Scientist: The target is bacterial small ribosomal subunit protein bS16: MAVRIRMMRMGRKNRPFYRIGAFDAHEERDGMSIENLGTYDPMESNNEKQVTLKRERVDYWLSVGAKPTETVASIFKKLGIAFKK

The starting antibody Fv is: VH: EVQLVQSGAEVKKPGSSVKVSCKASGGSGRNYDISWVRQAPGQGLEWMGVIFPTSGDTSYAQKFQGRVTITADESTSTAYMELSSLRSEDTAVYYCARESLVILALDYWGQGTLVTVSS VL: NFMLTQPHSVSESPGKTVTISCTRSSGDISFHGVQWYQQRPGSAPTTVIYEGTERRSGVPDRFSGSIDSSSNSASLTISGLKTEDEADYYCQSFDFKLDISVFGGGTKLTVL

Predicted structure:
Amino acid sequence: MAVRIRMMRMGRKNRPFYRIGAFDAHEERDGMSIENLGTYDPMESNNEKQVTLKRERVDYWLSVGAKPTETVASIFKKLGIAFKK
Amino acid sequence: EVQLVQSGAEVKKPGSSVKVSCKASGGSGRNYDISWVRQAPGQGLEWMGVIFPTSGDTSYAQKFQGRVTITADESTSTAYMELSSLRSEDTAVYYCARESLVILALDYWGQGTLVTVSS
Amino acid sequence: NFMLTQPHSVSESPGKTVTISCTRSSGDISFHGVQWYQQRPGSAPTTVIYEGTERRSGVPDRFSGSIDSSSNSASLTISGLKTEDEADYYCQSFDFKLDISVFGGGTKLTVL
Repeated sequence: MAVRIRMMRMGRKNRPFYRIGAFDAHEERDGMSIENLGTYDPMESNNEKQVTLKRERVDYWLSVGAKPTETVASIFKKLGIAFKK
Repeated sequence: EVQLVQSGAEVKKPGSSVKVSCKASGGSGRNYDISWVRQAPGQGLEWMGVIFPTSGDTSYAQKFQGRVTITADESTSTAYMELSSLRSEDTAVYYCARESLVILALDYWGQGTLVTVSS
Repeated sequence: NFMLTQPHSVSESPGKTVTISCTRSSGDISFHGVQWYQQRPGSAPTTVIYEGTERRSGVPDRFSGSIDSSSNSASLTISGLKTEDEADYYCQSFDFKLDISVFGGGTKLTVL
């Protein structure tokens, strides 16, 4: 099973908030995530609290070949999380 | 394969409203972002707004805030864009587009709907 | 709001290579993402590149995308130019905080 790590907008009226999750690479956007890996809150004033990740679960998915989207890869680079191209 | 089919061309008078439909067919999902993008004759693409399926939220470009309303009917897989208080400069082709892989990466486009605003 | 700046036009001969730039005025372009669209006269746009570098299925591999984080810009490169590549090209990016999307002004590619 090919897995992407991607960001998905969560349901909060008039307030952007995002989930970061592992998804089957062949599912359309409305498919259920395999696993919730964290959140991104663009409205959080403390930059260090904008992203929350379950680091051990992220590392697991990366270790089994999951590929981040460009947006998630940017987050990982900023946080010092190594991933394969 | 996802296809987006839009309603037909319209001729409108200044001050009126227009409502353009966009029906999605194909694909397996119910939740999808639908963006609306317009293009005036000889001009570039201009993003108008989006509807997000998980919340039913909408977001509009500031230029159109207060004049545009984007809605969706999940039972018919149809999105709608209504633009009110029409002016001659609103003459354009109006496109709907659907995200497939990343947030607001518009990977499926409708054929476009010409709206002509003239007296 | 932010802007995406593209050159107004580019031209080059068949068989040559052209690069179209797209510079984002604020916010990190690699985080917010960038897409490239091709539009031929009288047609709806079609996606060529998404996520900065990913080619849509069916797009020839002579089309490629890249991101330069230091200049906060993206590029569309078309090698081995063909007359059928003559079109308008648009970049687009989304802002996760502003909750909006923006298109660049478009670049008219002429193949001489």

How does it sit?

Colleague: All structures and outcomes here are computed predictions, not measurements. H: and L: mark the binder's heavy and light chains, each numbered sequentially; unprefixed residues are the target's.

L:Phe31 rests against Tyr40 and helical Thr71, Ser74 and Ile75, while L:Phe96 meets Met7, Tyr18 and Thr71. H:Phe52 lies against Arg9. Acidic side chains pair with target arginines: H:Asp33 and H:Glu99 with Arg29, H:Asp57 and L:Asp99 with Arg9, and L:Glu51 with Arg4.

Scientist: What does H:Ser28→Lys + H:Thr54→Ile + H:Glu99→Gln + L:Phe31→Tyr do?

Colleague: It is predicted to be very damaging, and no reliable pose emerges. Neutralizing Arg29's partner or adding a hydroxyl against the helix could be responsible.

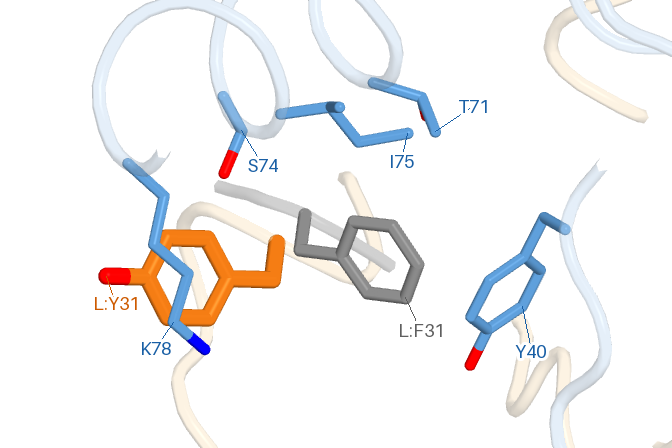
L:Phe31→Tyr overlaid on the earlier pose near Tyr40, Thr71 and Ile75, with the old side chain gray, the new orange and target residues blue. Throughout, dashed lines are the polar contacts of just the one model drawn; the discussion ignores those that don't recur across predictions.

Scientist: And H:Phe52→Trp + H:Asp57→Tyr + H:Ser100→Gly + L:Phe96→Leu?

Colleague: Predicted affinity decreases sharply, and placement is uncertain. This candidate removes both an acid paired with Arg9 and the ring against Met7 and Tyr18, so no single cause stands out.

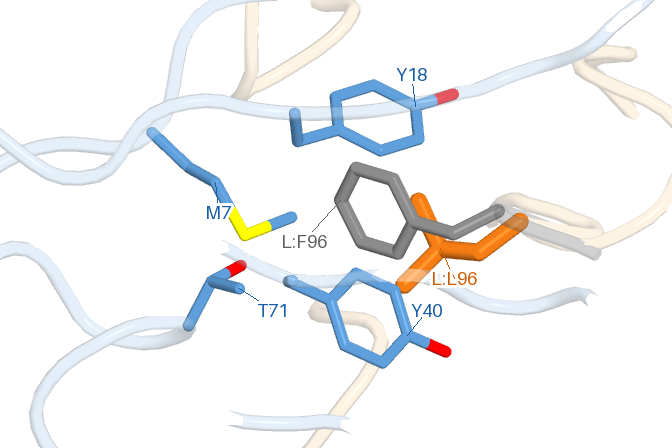
L:Phe96→Leu overlaid on the earlier pose near Met7, Tyr18 and Thr71.

Scientist: What about H:Asp33→Arg + L:Phe94→Val?

Colleague: The predicted effect is strongly positive, making this the running best. Local contacts don't explain it: H:33 trades its Arg29 salt bridge for a position near like-charged Arg9, and L:94 loses a glancing contact with Tyr18. The benefit may lie elsewhere, since H:Leu101 gains side-chain contact and a backbone hydrogen bond with Arg9, and H:Phe52 reaches Gly11.

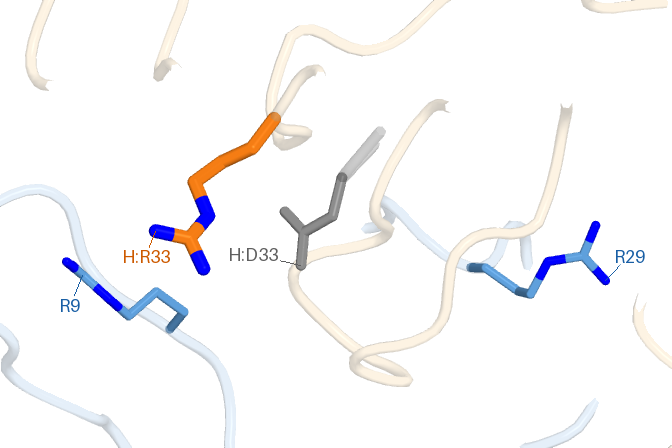
H:Asp33→Arg with Arg9 and Arg29.

Scientist: From there, H:Arg98→Tyr + H:Leu101→Tyr + L:Phe96→Tyr + L:Lys97→Phe?

Colleague: By the model, this is much less likely to bind, with no dependable pose. H:Arg98's salt bridge to Asp30 becomes impossible, and the bulkier side chains may crowd contacts around Met8, Tyr18 and Pro42.

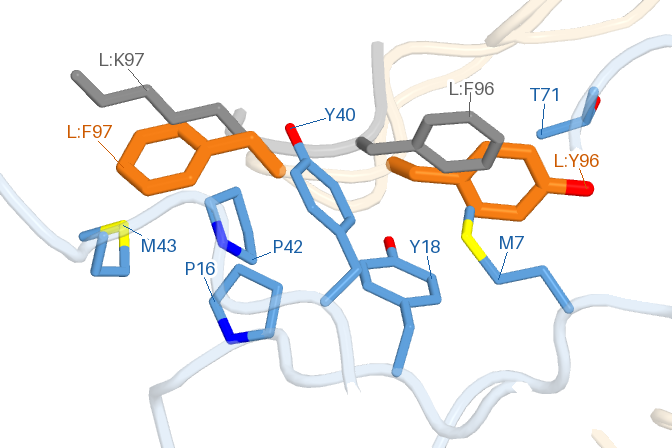
L:Phe96→Tyr + L:Lys97→Phe overlaid on the earlier pose near Met7, Tyr18, Pro42 and Met43.

Scientist: How does H:Ile103→Thr + H:Asp107→Asn + L:Ser30→Gly + L:Thr53→Ser fare?

Colleague: The predicted effect is negative. Arg29 loses both its contact with H:Ile103 and its salt bridge to H:Asp107, L:53 leaves Glu70, and L:Glu54 no longer pairs with Arg6. New contacts with Met10 and Arg6 apparently don't compensate.

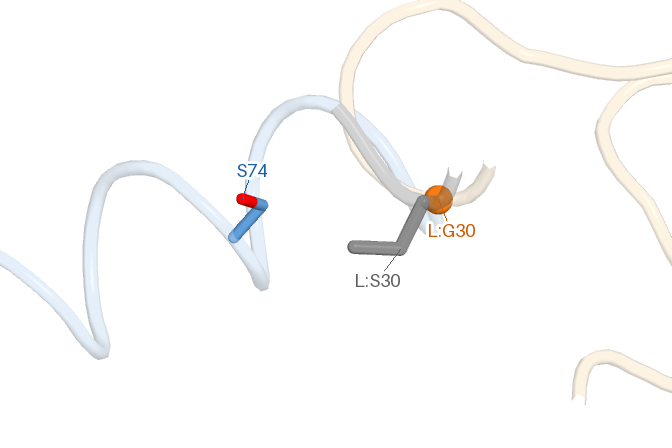
L:Ser30→Gly with Ser74.

Scientist: And H:Arg30→His + L:Glu54→Trp?

Colleague: Predicted affinity decreases greatly. H:30 has no lasting contact either way, so suspicion falls on L:54, where tryptophan leans on Arg4 but cannot replace glutamate's salt bridges to Arg4 and Arg6.

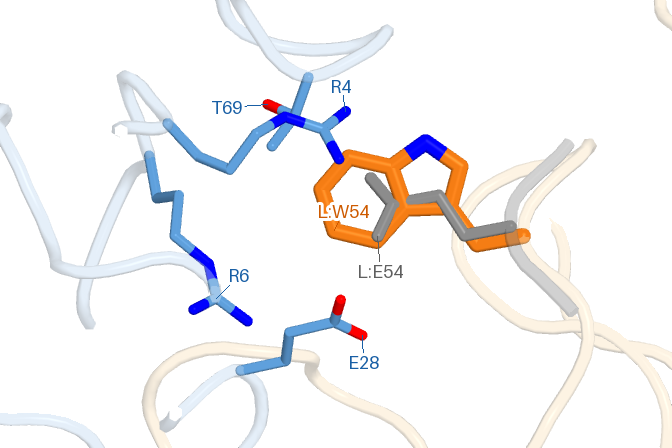
L:Glu54→Trp with Arg4, Arg6, Glu28 and Thr69.

Scientist: What happens with H:Arg33→Asn + L:Ser30→Phe?

Colleague: The pair is predicted to be severely damaging, leaving the pose unresolved. L:Ser30 only grazes Glu70, Thr71 and Ser74, and a ring may not fit beside that helix, though H:33 could also contribute.

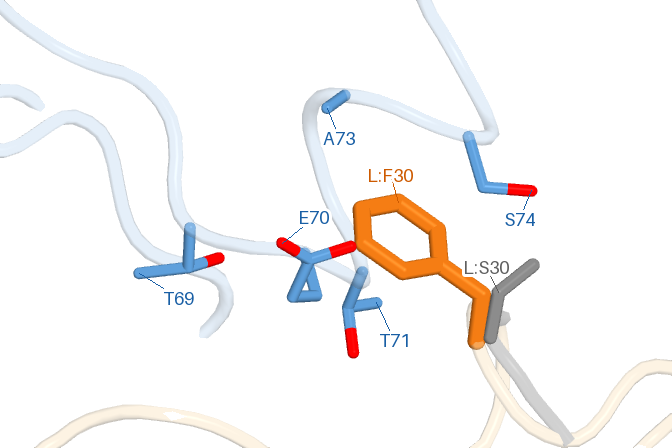
L:Ser30→Phe overlaid on the earlier pose near Glu70, Thr71 and Ser74.

Scientist: And L:Ser30→Gln alone?

Colleague: Its predicted effect is strongly negative, again without a trustworthy pose. Glutamine is polar like serine, which suggests that size is the trouble.

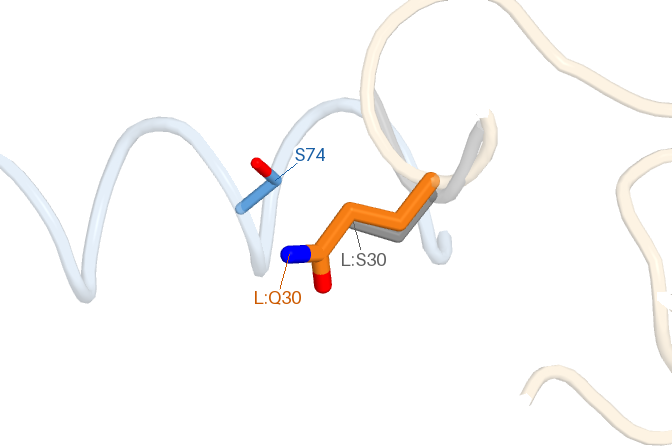
L:Ser30→Gln overlaid on the earlier pose near Ser74.

Scientist: What about L:Ser30→His + L:Glu54→Trp?

Colleague: The model finds it far less likely to bind and cannot place it reliably. It combines two suspected liabilities: bulk beside the helix and loss of the acid serving Arg4 and Arg6.

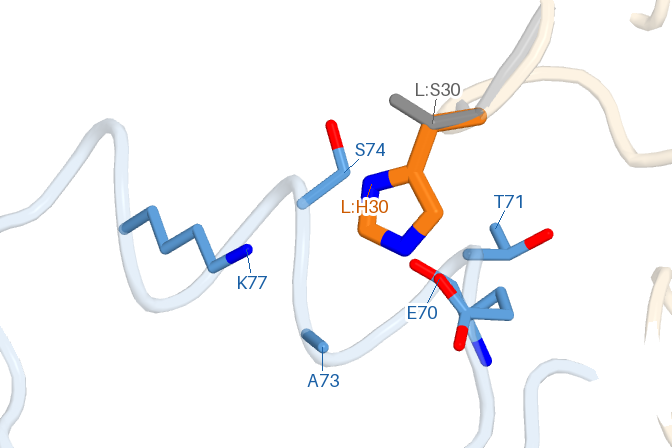
L:Ser30→His overlaid on the earlier pose near Glu70, Thr71 and Ser74.

Scientist: What does H:Arg33→Ala do by itself?

Colleague: Predicted affinity decreases. The like charge near Arg9 disappears and L:Asp99 gains a hydrogen bond to Tyr18, but H:Phe52 loses Gly11 and H:Leu101 loses Met8. Arginine may help position the neighboring loops.

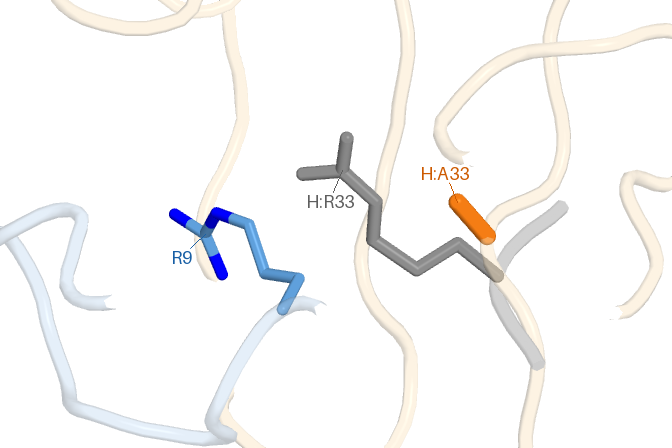
H:Arg33→Ala with Arg9.

Scientist: And H:Phe52→Tyr + H:Asp57→Glu?

Colleague: These are predicted to be very damaging together. Tyrosine adds a hydrogen bond to Arg9 and glutamate keeps the Lys13 and Asn14 contacts. However, H:52 leaves Gly11, H:Leu101 leaves Met8 and L:Glu54 loses Arg6, so even modest enlargement may disturb the wider fit.

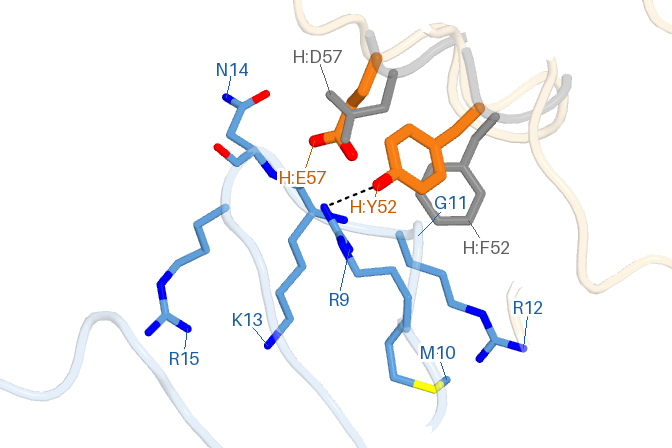
H:Phe52→Tyr + H:Asp57→Glu with Arg9, Gly11, Lys13 and Asn14.

Scientist: How about H:Ser28→Tyr + H:Arg33→Ala + L:Ser30→Ala + L:Arg56→Glu?

Colleague: This candidate is predicted to be advantageous and becomes the running best. At L:56, a positive charge near Arg29 gives way to a salt bridge. That plausibly outweighs lost contacts with Gly11, Met8 and Arg6, though the replacement isn't isolated. L:Ala30 skims the helix as serine does, while H:Tyr28 and H:Ala33 make no persistent contact.

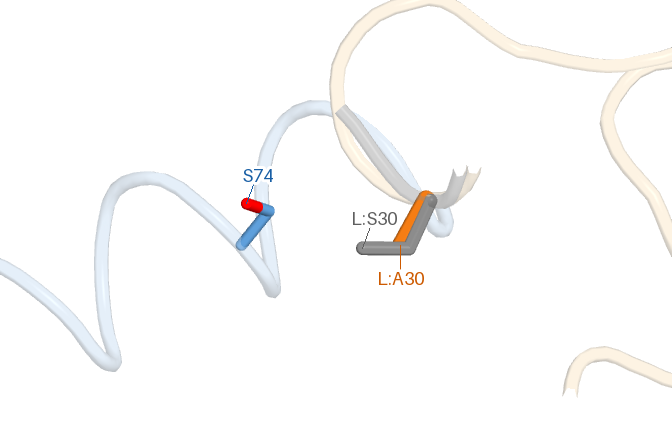
L:Ser30→Ala with Ser74.

Scientist: From there, H:Leu104→Arg + L:Ala30→Ser + L:Phe31→Ile + L:Tyr50→Arg?

Colleague: The predicted effect is heavily negative, with no settled pose. The ring against Tyr40 and Ile75 goes, as does the tyrosine hydrogen-bonded to Glu28. The added arginines may also be repelled by this basic surface.

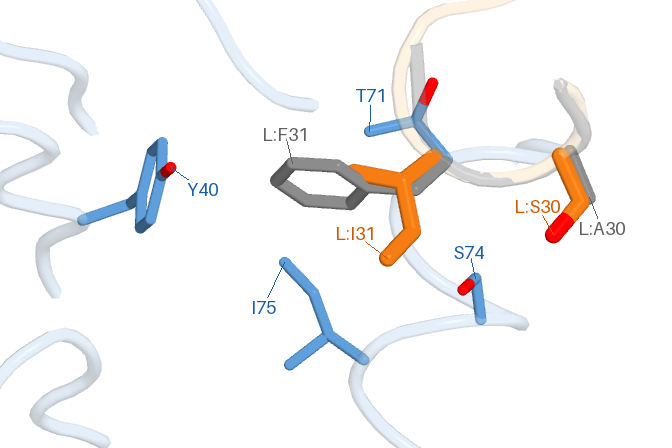
L:Ala30→Ser + L:Phe31→Ile overlaid on the earlier pose near Tyr40, Thr71, Ser74 and Ile75.

Scientist: And H:Arg98→Asn + L:Glu56→Trp?

Colleague: Binding becomes much less likely, by the model. Asparagine removes a like charge near Arg29, and H:Tyr108 gains contact there, but losing the L:Glu56 salt bridge probably costs more.

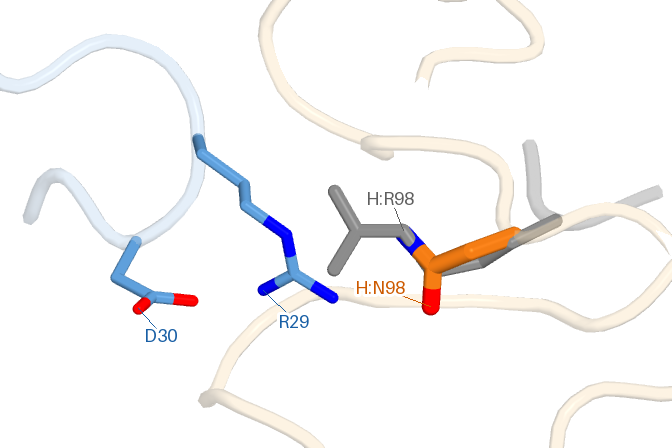
H:Arg98→Asn with Arg29 and Asp30.

Scientist: What about H:Phe52→Ile?

Colleague: Predicted affinity decreases steeply. Isoleucine loses the Arg9 contact and the binder shifts, separating H:Val102 from Arg29, and H:Ile103 and L:Tyr50 from Glu28. Hydrophobicity alone seems insufficient; a flat ring may suit arginine better.

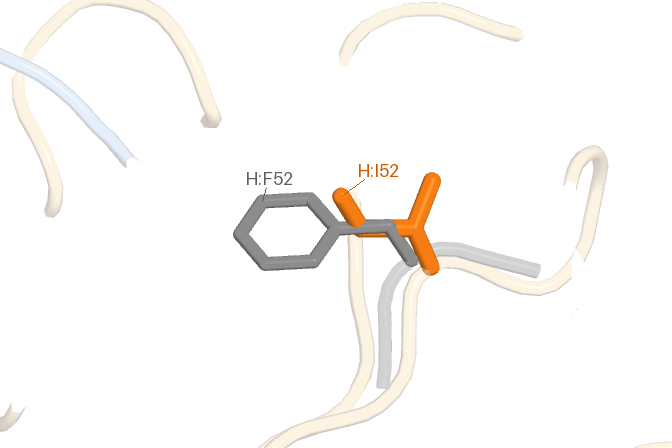
H:Phe52→Ile, with the old binder overlaid on the new pose and no target residue close enough to draw.

Scientist: And H:Phe52→Asp?

Colleague: It is predicted to be highly damaging. Aspartate could in principle pair with Arg9, but it holds no target contact and the binder adopts a different pose. Charge apparently cannot substitute for the ring.

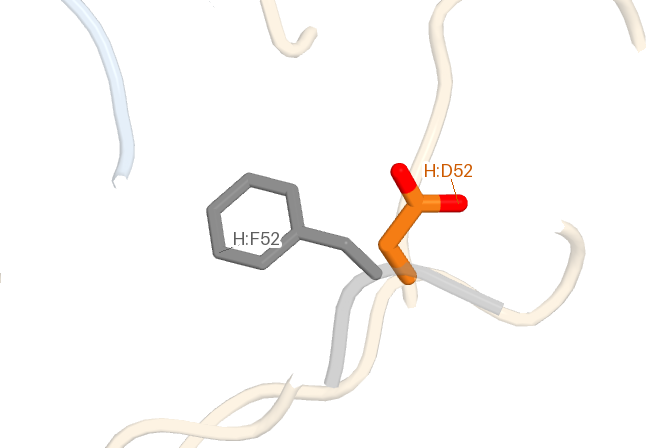
H:Phe52→Asp, with the old binder overlaid on the new pose and no target residue close enough to draw.

Scientist: What does L:Val94→Phe do?

Colleague: Predicted affinity increases, so it joins the running best. Neither side chain steadily touches the target, suggesting an indirect effect on loop packing. H:Leu104 settles against Met7 and H:Asp107 against Arg29, while contacts from H:Ile103 to Glu28, L:Glu51 to Thr69 and L:Phe96 to Tyr40 lapse.

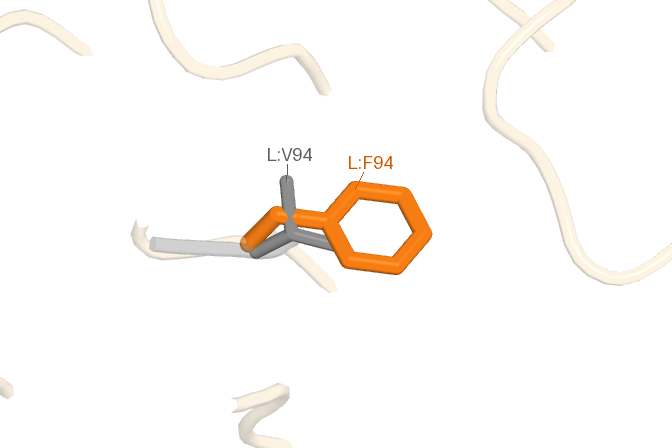
L:Val94→Phe, with no target residue close enough to draw.

Scientist: Which candidate ranks highest overall?

Colleague: That one, with predicted binding far better than the start's. Its net replacements are H:Ser28→Tyr + H:Asp33→Ala + L:Ser30→Ala + L:Arg56→Glu, giving: VH: EVQLVQSGAEVKKPGSSVKVSCKASGGYGRNYAISWVRQAPGQGLEWMGVIFPTSGDTSYAQKFQGRVTITADESTSTAYMELSSLRSEDTAVYYCARESLVILALDYWGQGTLVTVSS VL: NFMLTQPHSVSESPGKTVTISCTRSSGDIAFHGVQWYQQRPGSAPTTVIYEGTERESGVPDRFSGSIDSSSNSASLTISGLKTEDEADYYCQSFDFKLDISVFGGGTKLTVL

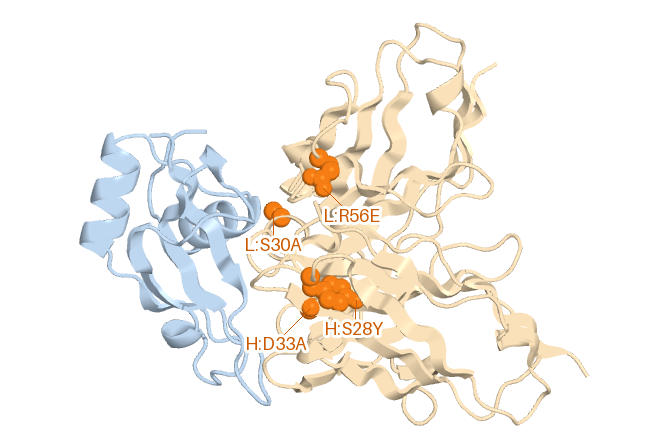
The final complex, with the target pale blue, the binder pale orange and side chains differing from the start as orange spheres.

Scientist: So what does this target want from a binder?

Colleague: The predictions favor well-placed acids facing its arginines: L:Glu56 and H:Asp107 at Arg29, L:Glu54 at Arg4, L:Glu51 at Arg6 and L:Asp99 at Arg9. Not every salt bridge is needed, as H:Asp33 shows.

They also favor phenylalanine at H:52 against Arg9, at L:31 against the helix, at L:96 against Met7 and Tyr18, and at L:94, probably as support. The evidence for L:31 and L:96 comes only from combined replacements. Aliphatic residues at H:101 through H:104 cover Met7, Met8, Arg9 and Arg29.

By the model, L:30 is best kept small, as serine or alanine. The things to avoid are bulk there, trading the light chain's paired glutamates for tryptophan, and removing the ring at H:52.